# Designing a minibinder for a probable molybdenum-pterin-binding protein

The binder covers a patch of this probable molybdenum-pterin-binding protein built mainly from β-strands, with adjoining loops and a little helix. Structures and outcomes here all come from computation, and none is an experimental measurement.

Target sequence: MKISARNQLKGKVVSIENGSVNAIVHIDIGGGNVLSSTVSLAAVKELNLEVGKEAYAIIKATSVMVGVE

Starting binder, 94 residues: SLIINIEVGDAFVPAGVSPKTRKKIYKKAEAKMQKFEDKLNADPDFVATLEVDKDGEPGLNIVSKDFAKGPAAQREIVAEINKIVAAEIALANS

The predicted pose of the binder on its target:
Amino acid sequence: MKISARNQLKGKVVSIENGSVNAIVHIDIGGGNVLSSTVSLAAVKELNLEVGKEAYAIIKATSVMVGVE
Amino acid sequence: SLIINIEVGDAFVPAGVSPKTRKKIYKKAEAKMQKFEDKLNADPDFVATLEVDKDGEPGLNIVSKDFAKGPAAQREIVAEINKIVAAEIALANS
């Protein structure tokens, strides 16, 4: 898979919630922030996702919001 | 914060779904996600943004300050999108 290097966030899988169609995967990226993604069940198997595994959250640039207090 | 990204693509739409049926799924999912975006943004614990990519694929991006409400909202949205997908596939096969 060839993608832009921008918006790659290294983290650790902290939970996987498998449903009947897809799975919800939580990735801890530090600083008190957890990223949550919905992936196919096939992707969980193909990537050998499991709790504790190092993984990257890859986010479209348009999905990154900027907010201030 | 819990940062939730829900993109209606291969995680929801099985391989082999026709382009016509996929586009119908995308439009109905977008309409449903728009309602969720409005609902979530009325709650100060959430910031939600709906996006649609160049192929018409909708995605909902949510920042949640609440680690109980966030996962619950995500589960509800995922369930609703899965229902749309199942219904459109059934109609296409009828």

Each round is compared with the parent, the best design so far. Substitutions are always in the binder.

## Round 1: Gln74→Glu

The starting design has no reliable pose, so Gln74 in helix 2 has no assignable contacts. What does an acid do here?

Result: It ranks better and becomes the parent. Glu74 lies against target Ile24 and hydrogen-bonds to His26 and Ser36, whose donor groups plausibly suit a carboxylate.

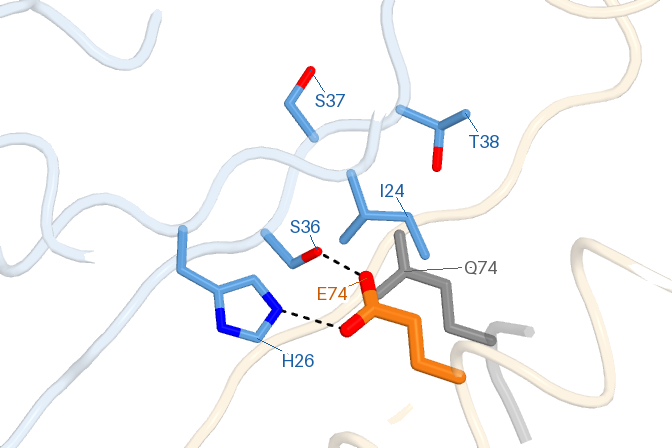
Gln74→Glu near target Ile24, His26 and Ser36, with the old side chain gray, the new one orange and target residues blue. The close-ups each come from a single predicted structure, whose polar contacts are dashed; the text goes by what most predictions agree on, which may be fewer bonds.

## Round 2: Phe12→Arg

Loop residue Phe12 rests on target Thr38. Can arginine take its place?

Result: The calculation strongly disfavors it, and no dependable pose remains. A flexible, charged chain probably covers threonine's methyl group less well than a ring.

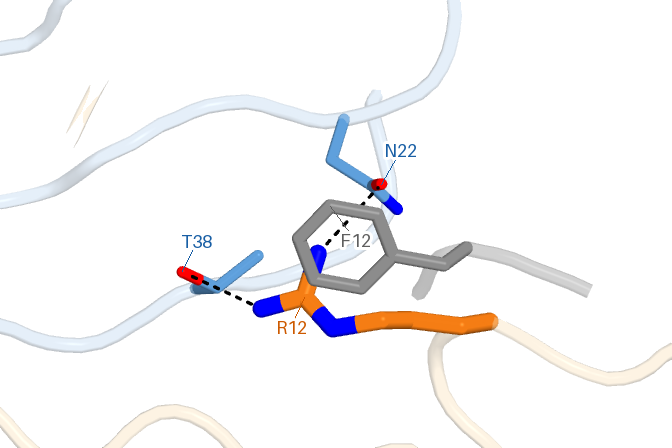
Phe12→Arg near target Asn22 and Thr38.

## Round 3: Asn5→Phe

Asn5 in strand 1 only grazes target Ser36. How does an aromatic ring fare?

Result: It is expected to help and is kept. Phe5 makes a backbone hydrogen bond with target Ser36 and contacts Ile59 and Ser63. Nonpolar packing may steady the pairing of binder and target strands.

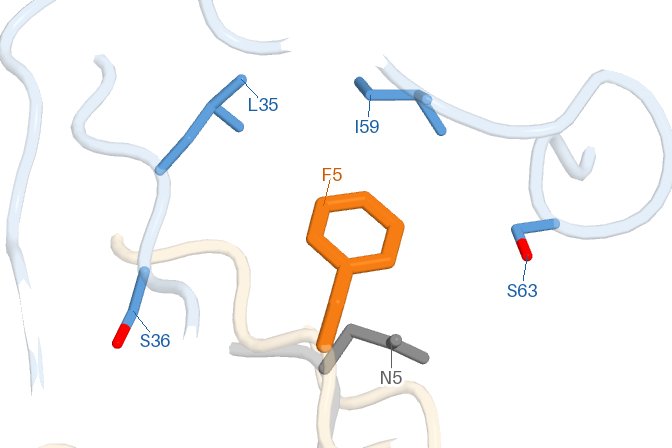
Asn5→Phe near target Ser36, Ile59 and Ser63.

## Round 4: Leu2→Trp and Phe5→Met

In strand 1, Leu2 touches target His26 and Val34, while Phe5 reaches Ile59 and Ser63. What if both change?

Result: The pair ranks lower. Trp2 keeps leucine's partners, but Met5 loses Ser63, and helix 2 loses contacts with target Val34 and His26. Either substitution could be responsible.

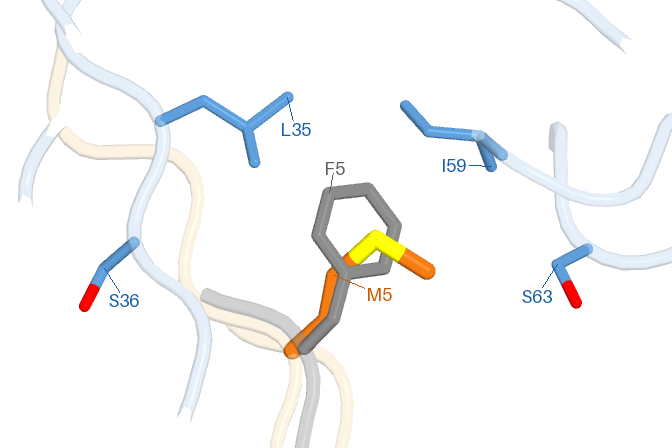
Phe5→Met near target Ser36, Ile59 and Ser63.

## Round 5: Ala11→Ile and Pro71→His

Loop residue Ala11 sits against target Thr38 and Val39, its backbone hydrogen-bonded to Asn22. Pro71 in helix 2 meets target His26. Do larger residues suit these spots?

Result: They are predicted to be very damaging, and the pose becomes uncertain. Crowding at either site is possible.

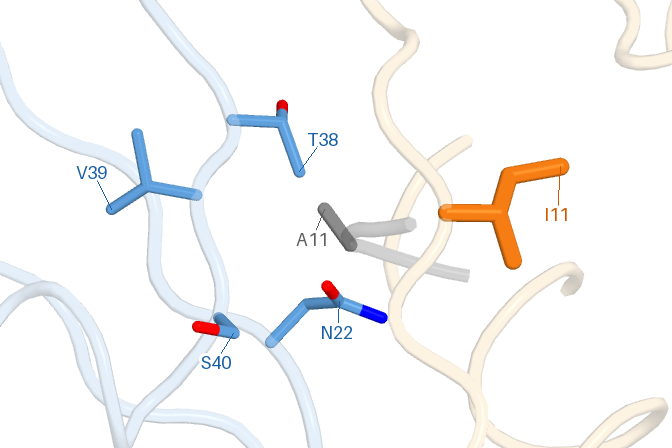
Ala11→Ile near target Asn22, Thr38 and Val39.

## Round 6: Glu74→Tyr

Glu74 touches target Ile24 and hydrogen-bonds to His26 and Ser36. What does tyrosine offer?

Result: The design ranks far worse. Tyr74 hydrogen-bonds to target Ser37 and Thr38 instead, while binder Leu2 and Pro71 also lose His26. The new bonds apparently cannot compensate for disturbing the histidine's surroundings.

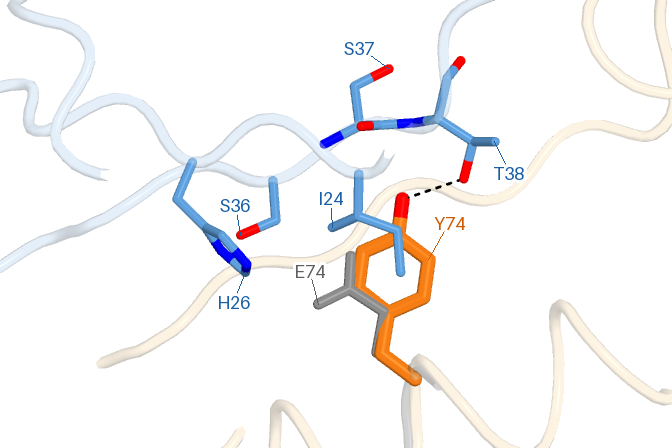
Glu74→Tyr near target His26, Ser36, Ser37 and Thr38.

## Round 7: Thr49→Ser and Asp53→Phe

In strand 2, Thr49 touches target Met65, and Asp53 has no lasting contact. How does this pair do?

Result: It ranks higher, and both carry forward. Ser49 retains Met65, and Phe53 lies against target Lys60, plausibly along its hydrocarbon stem. Binder Glu7 gains packing on Lys60, and Glu51 engages Thr62. This round cannot divide the credit.

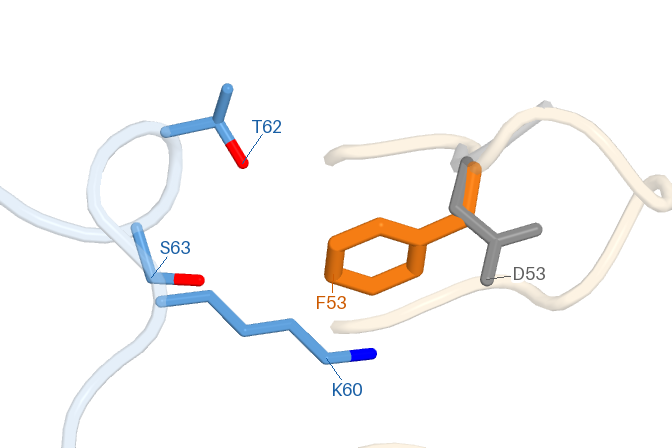
Asp53→Phe near target Lys60, Thr62 and Ser63.

## Round 8: Leu91→Lys

Leu91 in helix 2 makes no persistent target contact. Does a charge here matter?

Result: It is expected to hurt badly. Lys91 also stays off the target, so contacts offer no explanation. Leucine may support the binder's own fold.

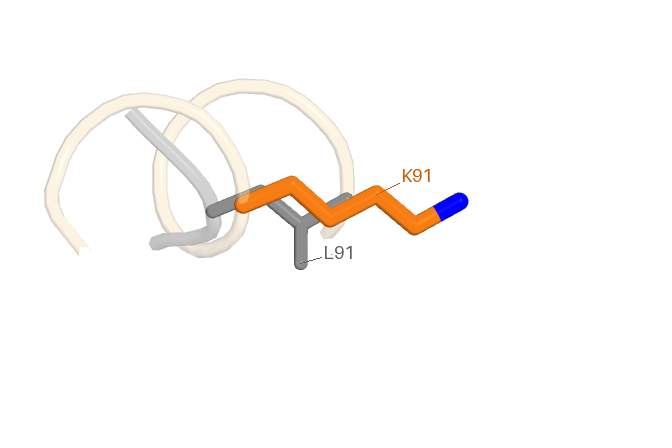
Leu91→Lys, with no target residue close enough to draw.

## Round 9: Ala11→Ile

Ala11 nestles against target Thr38 and Val39. What does isoleucine do on its own?

Result: The variant ranks far lower, with no reliable pose. This substitution could by itself account for round 5, probably because a branched side chain does not fit.

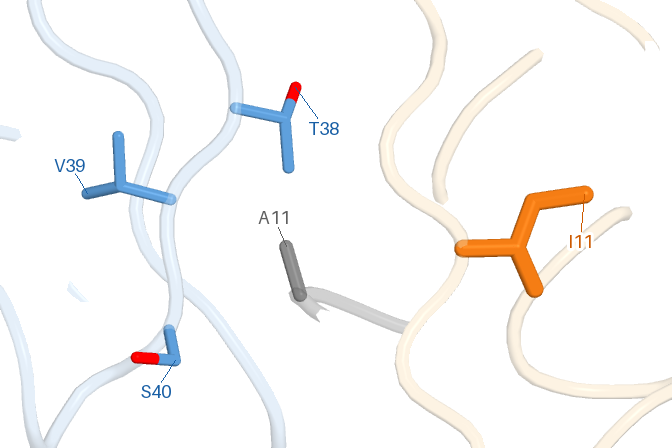
Ala11→Ile, laid onto the parent's pose, near target Thr38, Val39 and Ser40.

## Round 10: Phe53→Ile

Phe53 leans on target Lys60. Can an aliphatic side chain do the same job?

Result: It is heavily disfavored by the calculation. Ile53 only brushes Lys60, and the Glu7 packing and Glu51 contacts gained in round 7 disappear. The ring seems to supply something beyond hydrophobicity, perhaps reach or a flat face.

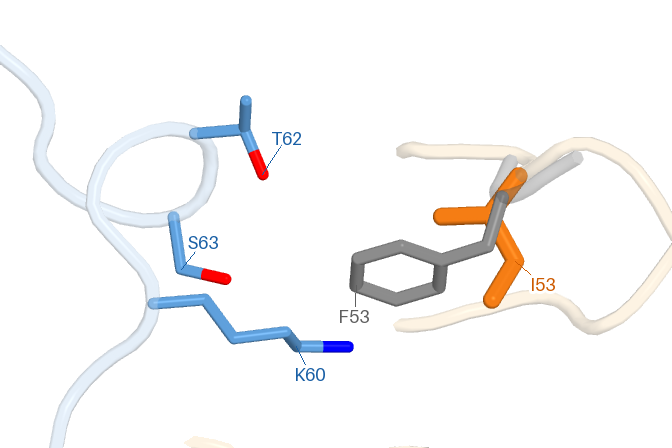
Phe53→Ile near target Lys60 and Thr62.

## Round 11: Ser1→Gly, Pro71→Lys and Glu74→Gln

Ser1 begins strand 1, pairing through its backbone with target Gly32 and Val34. Pro71 and Glu74 both contact target His26. How do the three replacements fare?

Result: Together they rank much worse. Gly1 and Lys71 preserve the old contacts, but Gln74 hydrogen-bonds to target Thr38 in place of His26. That echoes round 6, though the cause is not isolated.

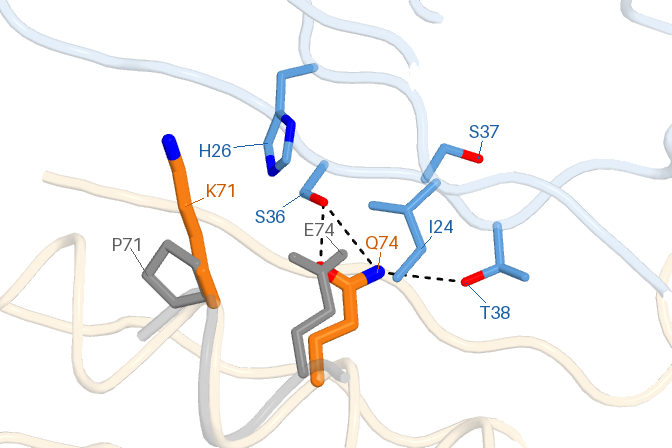
Glu74→Gln and Pro71→Lys near target Ile24, His26, Ser36 and Thr38.

## Round 12: Lys35→Glu and Val78→Ile

Lys35 in helix 1 has no stable target contact, while Val78 in helix 2 touches target Ile24. What do a charge reversal and an extra carbon bring?

Result: They are predicted to be tolerated, ranking about level, and the parent stays. Glu35 remains uninvolved, and Ile78 adds target Thr38 without evident benefit.

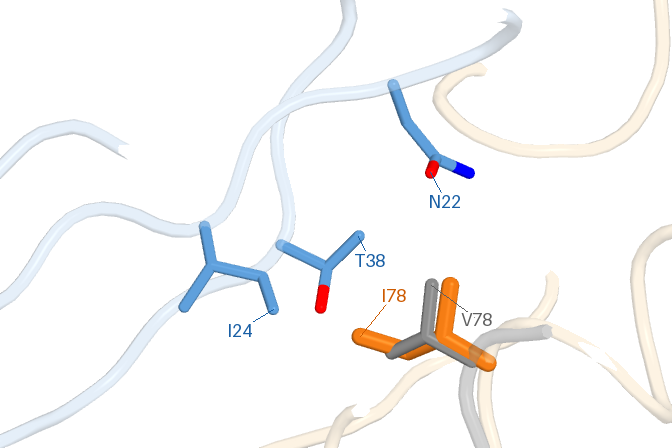
Val78→Ile near target Ile24 and Thr38.

## Round 13: Glu7→Ile and Ala11→Val

Glu7 in strand 1 forms a salt bridge with target Lys60, and Ala11 adjoins Thr38 and Val39. Do branched nonpolar residues suit them?

Result: The pair is predicted to be highly damaging, leaving no trustworthy pose. Removing the charge and crowding position 11 are both plausible causes.

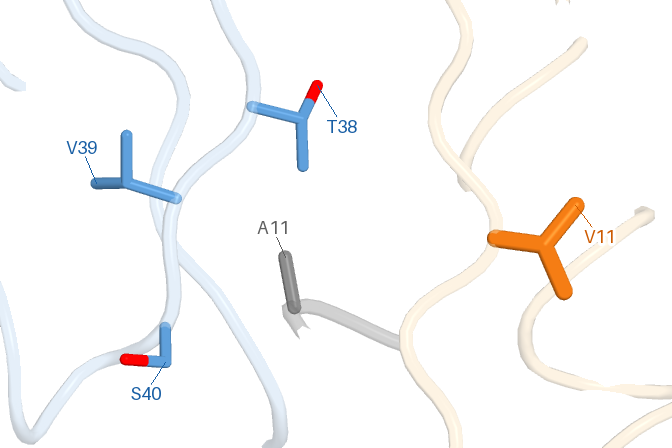
Ala11→Val, laid onto the parent's pose, near target Thr38, Val39 and Ser40.

## Round 14: Val47→Thr, Phe67→Arg and Pro71→Val

Val47 in strand 2 skims target Met65. In helix 2, Phe67 contacts target Val34 and Pro71 contacts His26. What happens when all three change?

Result: The set is predicted to be advantageous and becomes the parent. Thr47 still skims Met65, Arg67 keeps Val34, and Val71 makes only light contact with His26. Binder Arg75 now meets target Glu17, while Ser1 loses a hydrogen bond to Asn33. A subtle helix shift might explain the gain, but no single substitution can be credited.

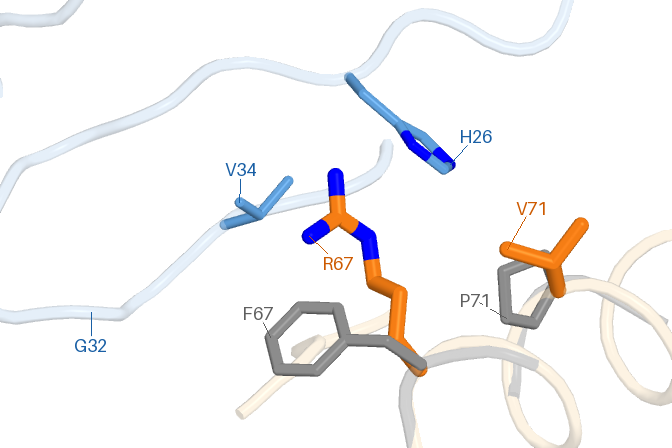
Phe67→Arg and Pro71→Val near target His26 and Val34.

## Round 15: Asn61→Lys, Val63→Ala and Arg67→Tyr

In strand 3, Asn61 touches target Ser63 and Val63 grazes Met65. Arg67 rests on target Val34. How does this combination rank?

Result: It ranks far lower. Lys61 adds target Met65 and Tyr67 hydrogen-bonds to His26, but Ala63 loses contact. Binder Glu51 also loses its packing on Thr62 and its bond to Ser63, which may outweigh the additions.

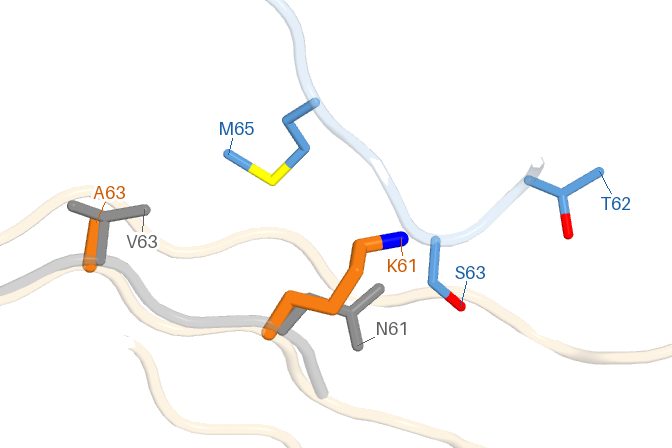
Asn61→Lys and Val63→Ala near target Thr62, Ser63 and Met65.

## Round 16: Ser1→Gln, Phe53→Leu and Arg75→Tyr

Ser1 pairs with the target backbone, Phe53 lies on target Lys60, and Arg75 in helix 2 forms a salt bridge with target Glu17. What does replacing them do?

Result: It is expected to hurt considerably. Gln1 gains a hydrogen bond to target Asn33, but Tyr75 cannot keep the salt bridge. Leu53 scarcely reaches Lys60 and Glu51 loses Thr62, as in round 10, making the missing ring one suspect.

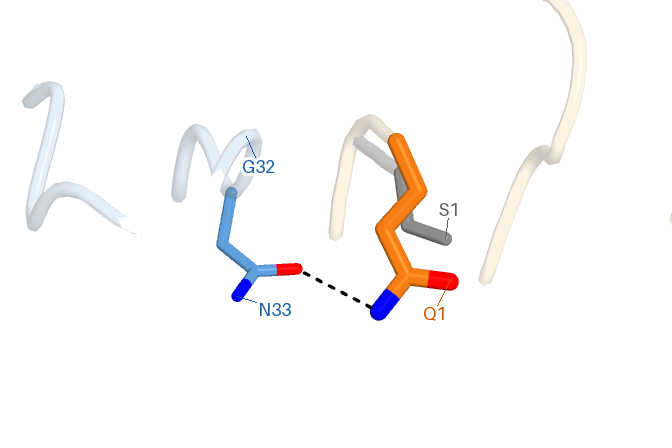
Ser1→Gln near target Gly32 and Asn33.

## Round 17: Glu57→Asp

Glu57 in strand 3 makes glancing contact with target Lys60. Does shortening it matter?

Result: It ranks about the same and is not adopted. Asp57 has no steady target contact, suggesting the original one contributes little.

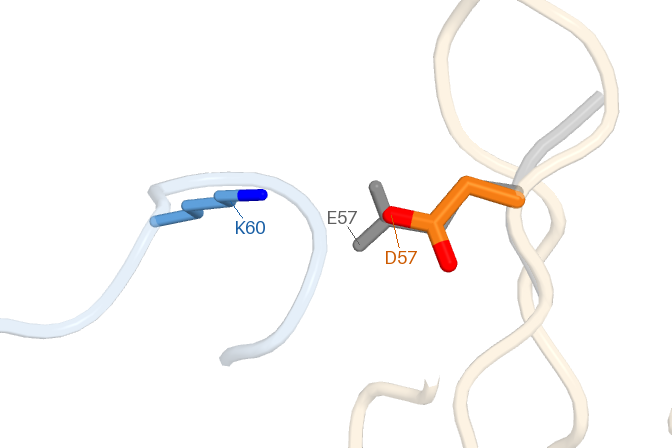
Glu57→Asp near target Lys60.

## What this target wants from a binder

The best design comes from round 14 and ranks far better than the start, with a confidently predicted interface. It carries Asn5→Phe, Val47→Thr, Thr49→Ser, Asp53→Phe, Phe67→Arg, Pro71→Val and Gln74→Glu.

Final binder: SLIIFIEVGDAFVPAGVSPKTRKKIYKKAEAKMQKFEDKLNADPDFTASLEVFKDGEPGLNIVSKDRAKGVAAEREIVAEINKIVAAEIALANS

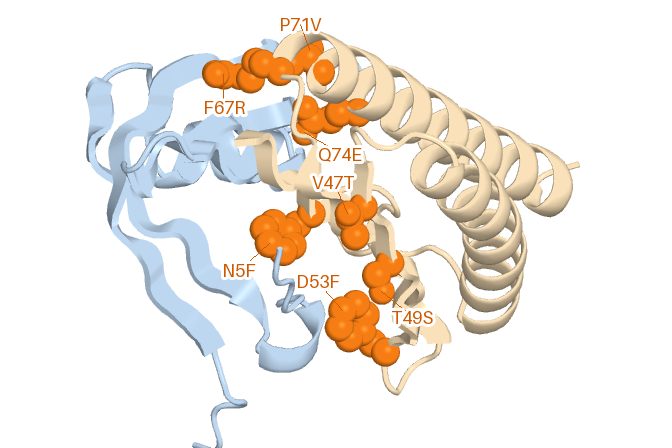
The final complex, with the target pale blue, the binder pale orange and side chains that differ from the start as orange spheres.

The predictions favor a binder strand whose residues 1, 3 and 5 pair with the backbone of target Gly32, Val34 and Ser36, with Phe5 reaching Ile59. The following loop appears to need a small residue at 11 and a nonpolar ring at 12, beside target Thr38.

Around target Lys60, the calculation prefers an aromatic at binder position 53, accompanied by acidic Glu7, while Glu51 hydrogen-bonds to target Thr62 and Ser63. From helix 2, it favors Glu74 facing target His26 and Ser36. Nonpolar Val78 covers Ile24 and Arg75 pairs with Glu17, though neither is tested alone.

The predictions argue against branching at 11, arginine at 12, aliphatic replacements at 53, tyrosine or glutamine at 74, and lysine at 91, even though that position lies off the interface.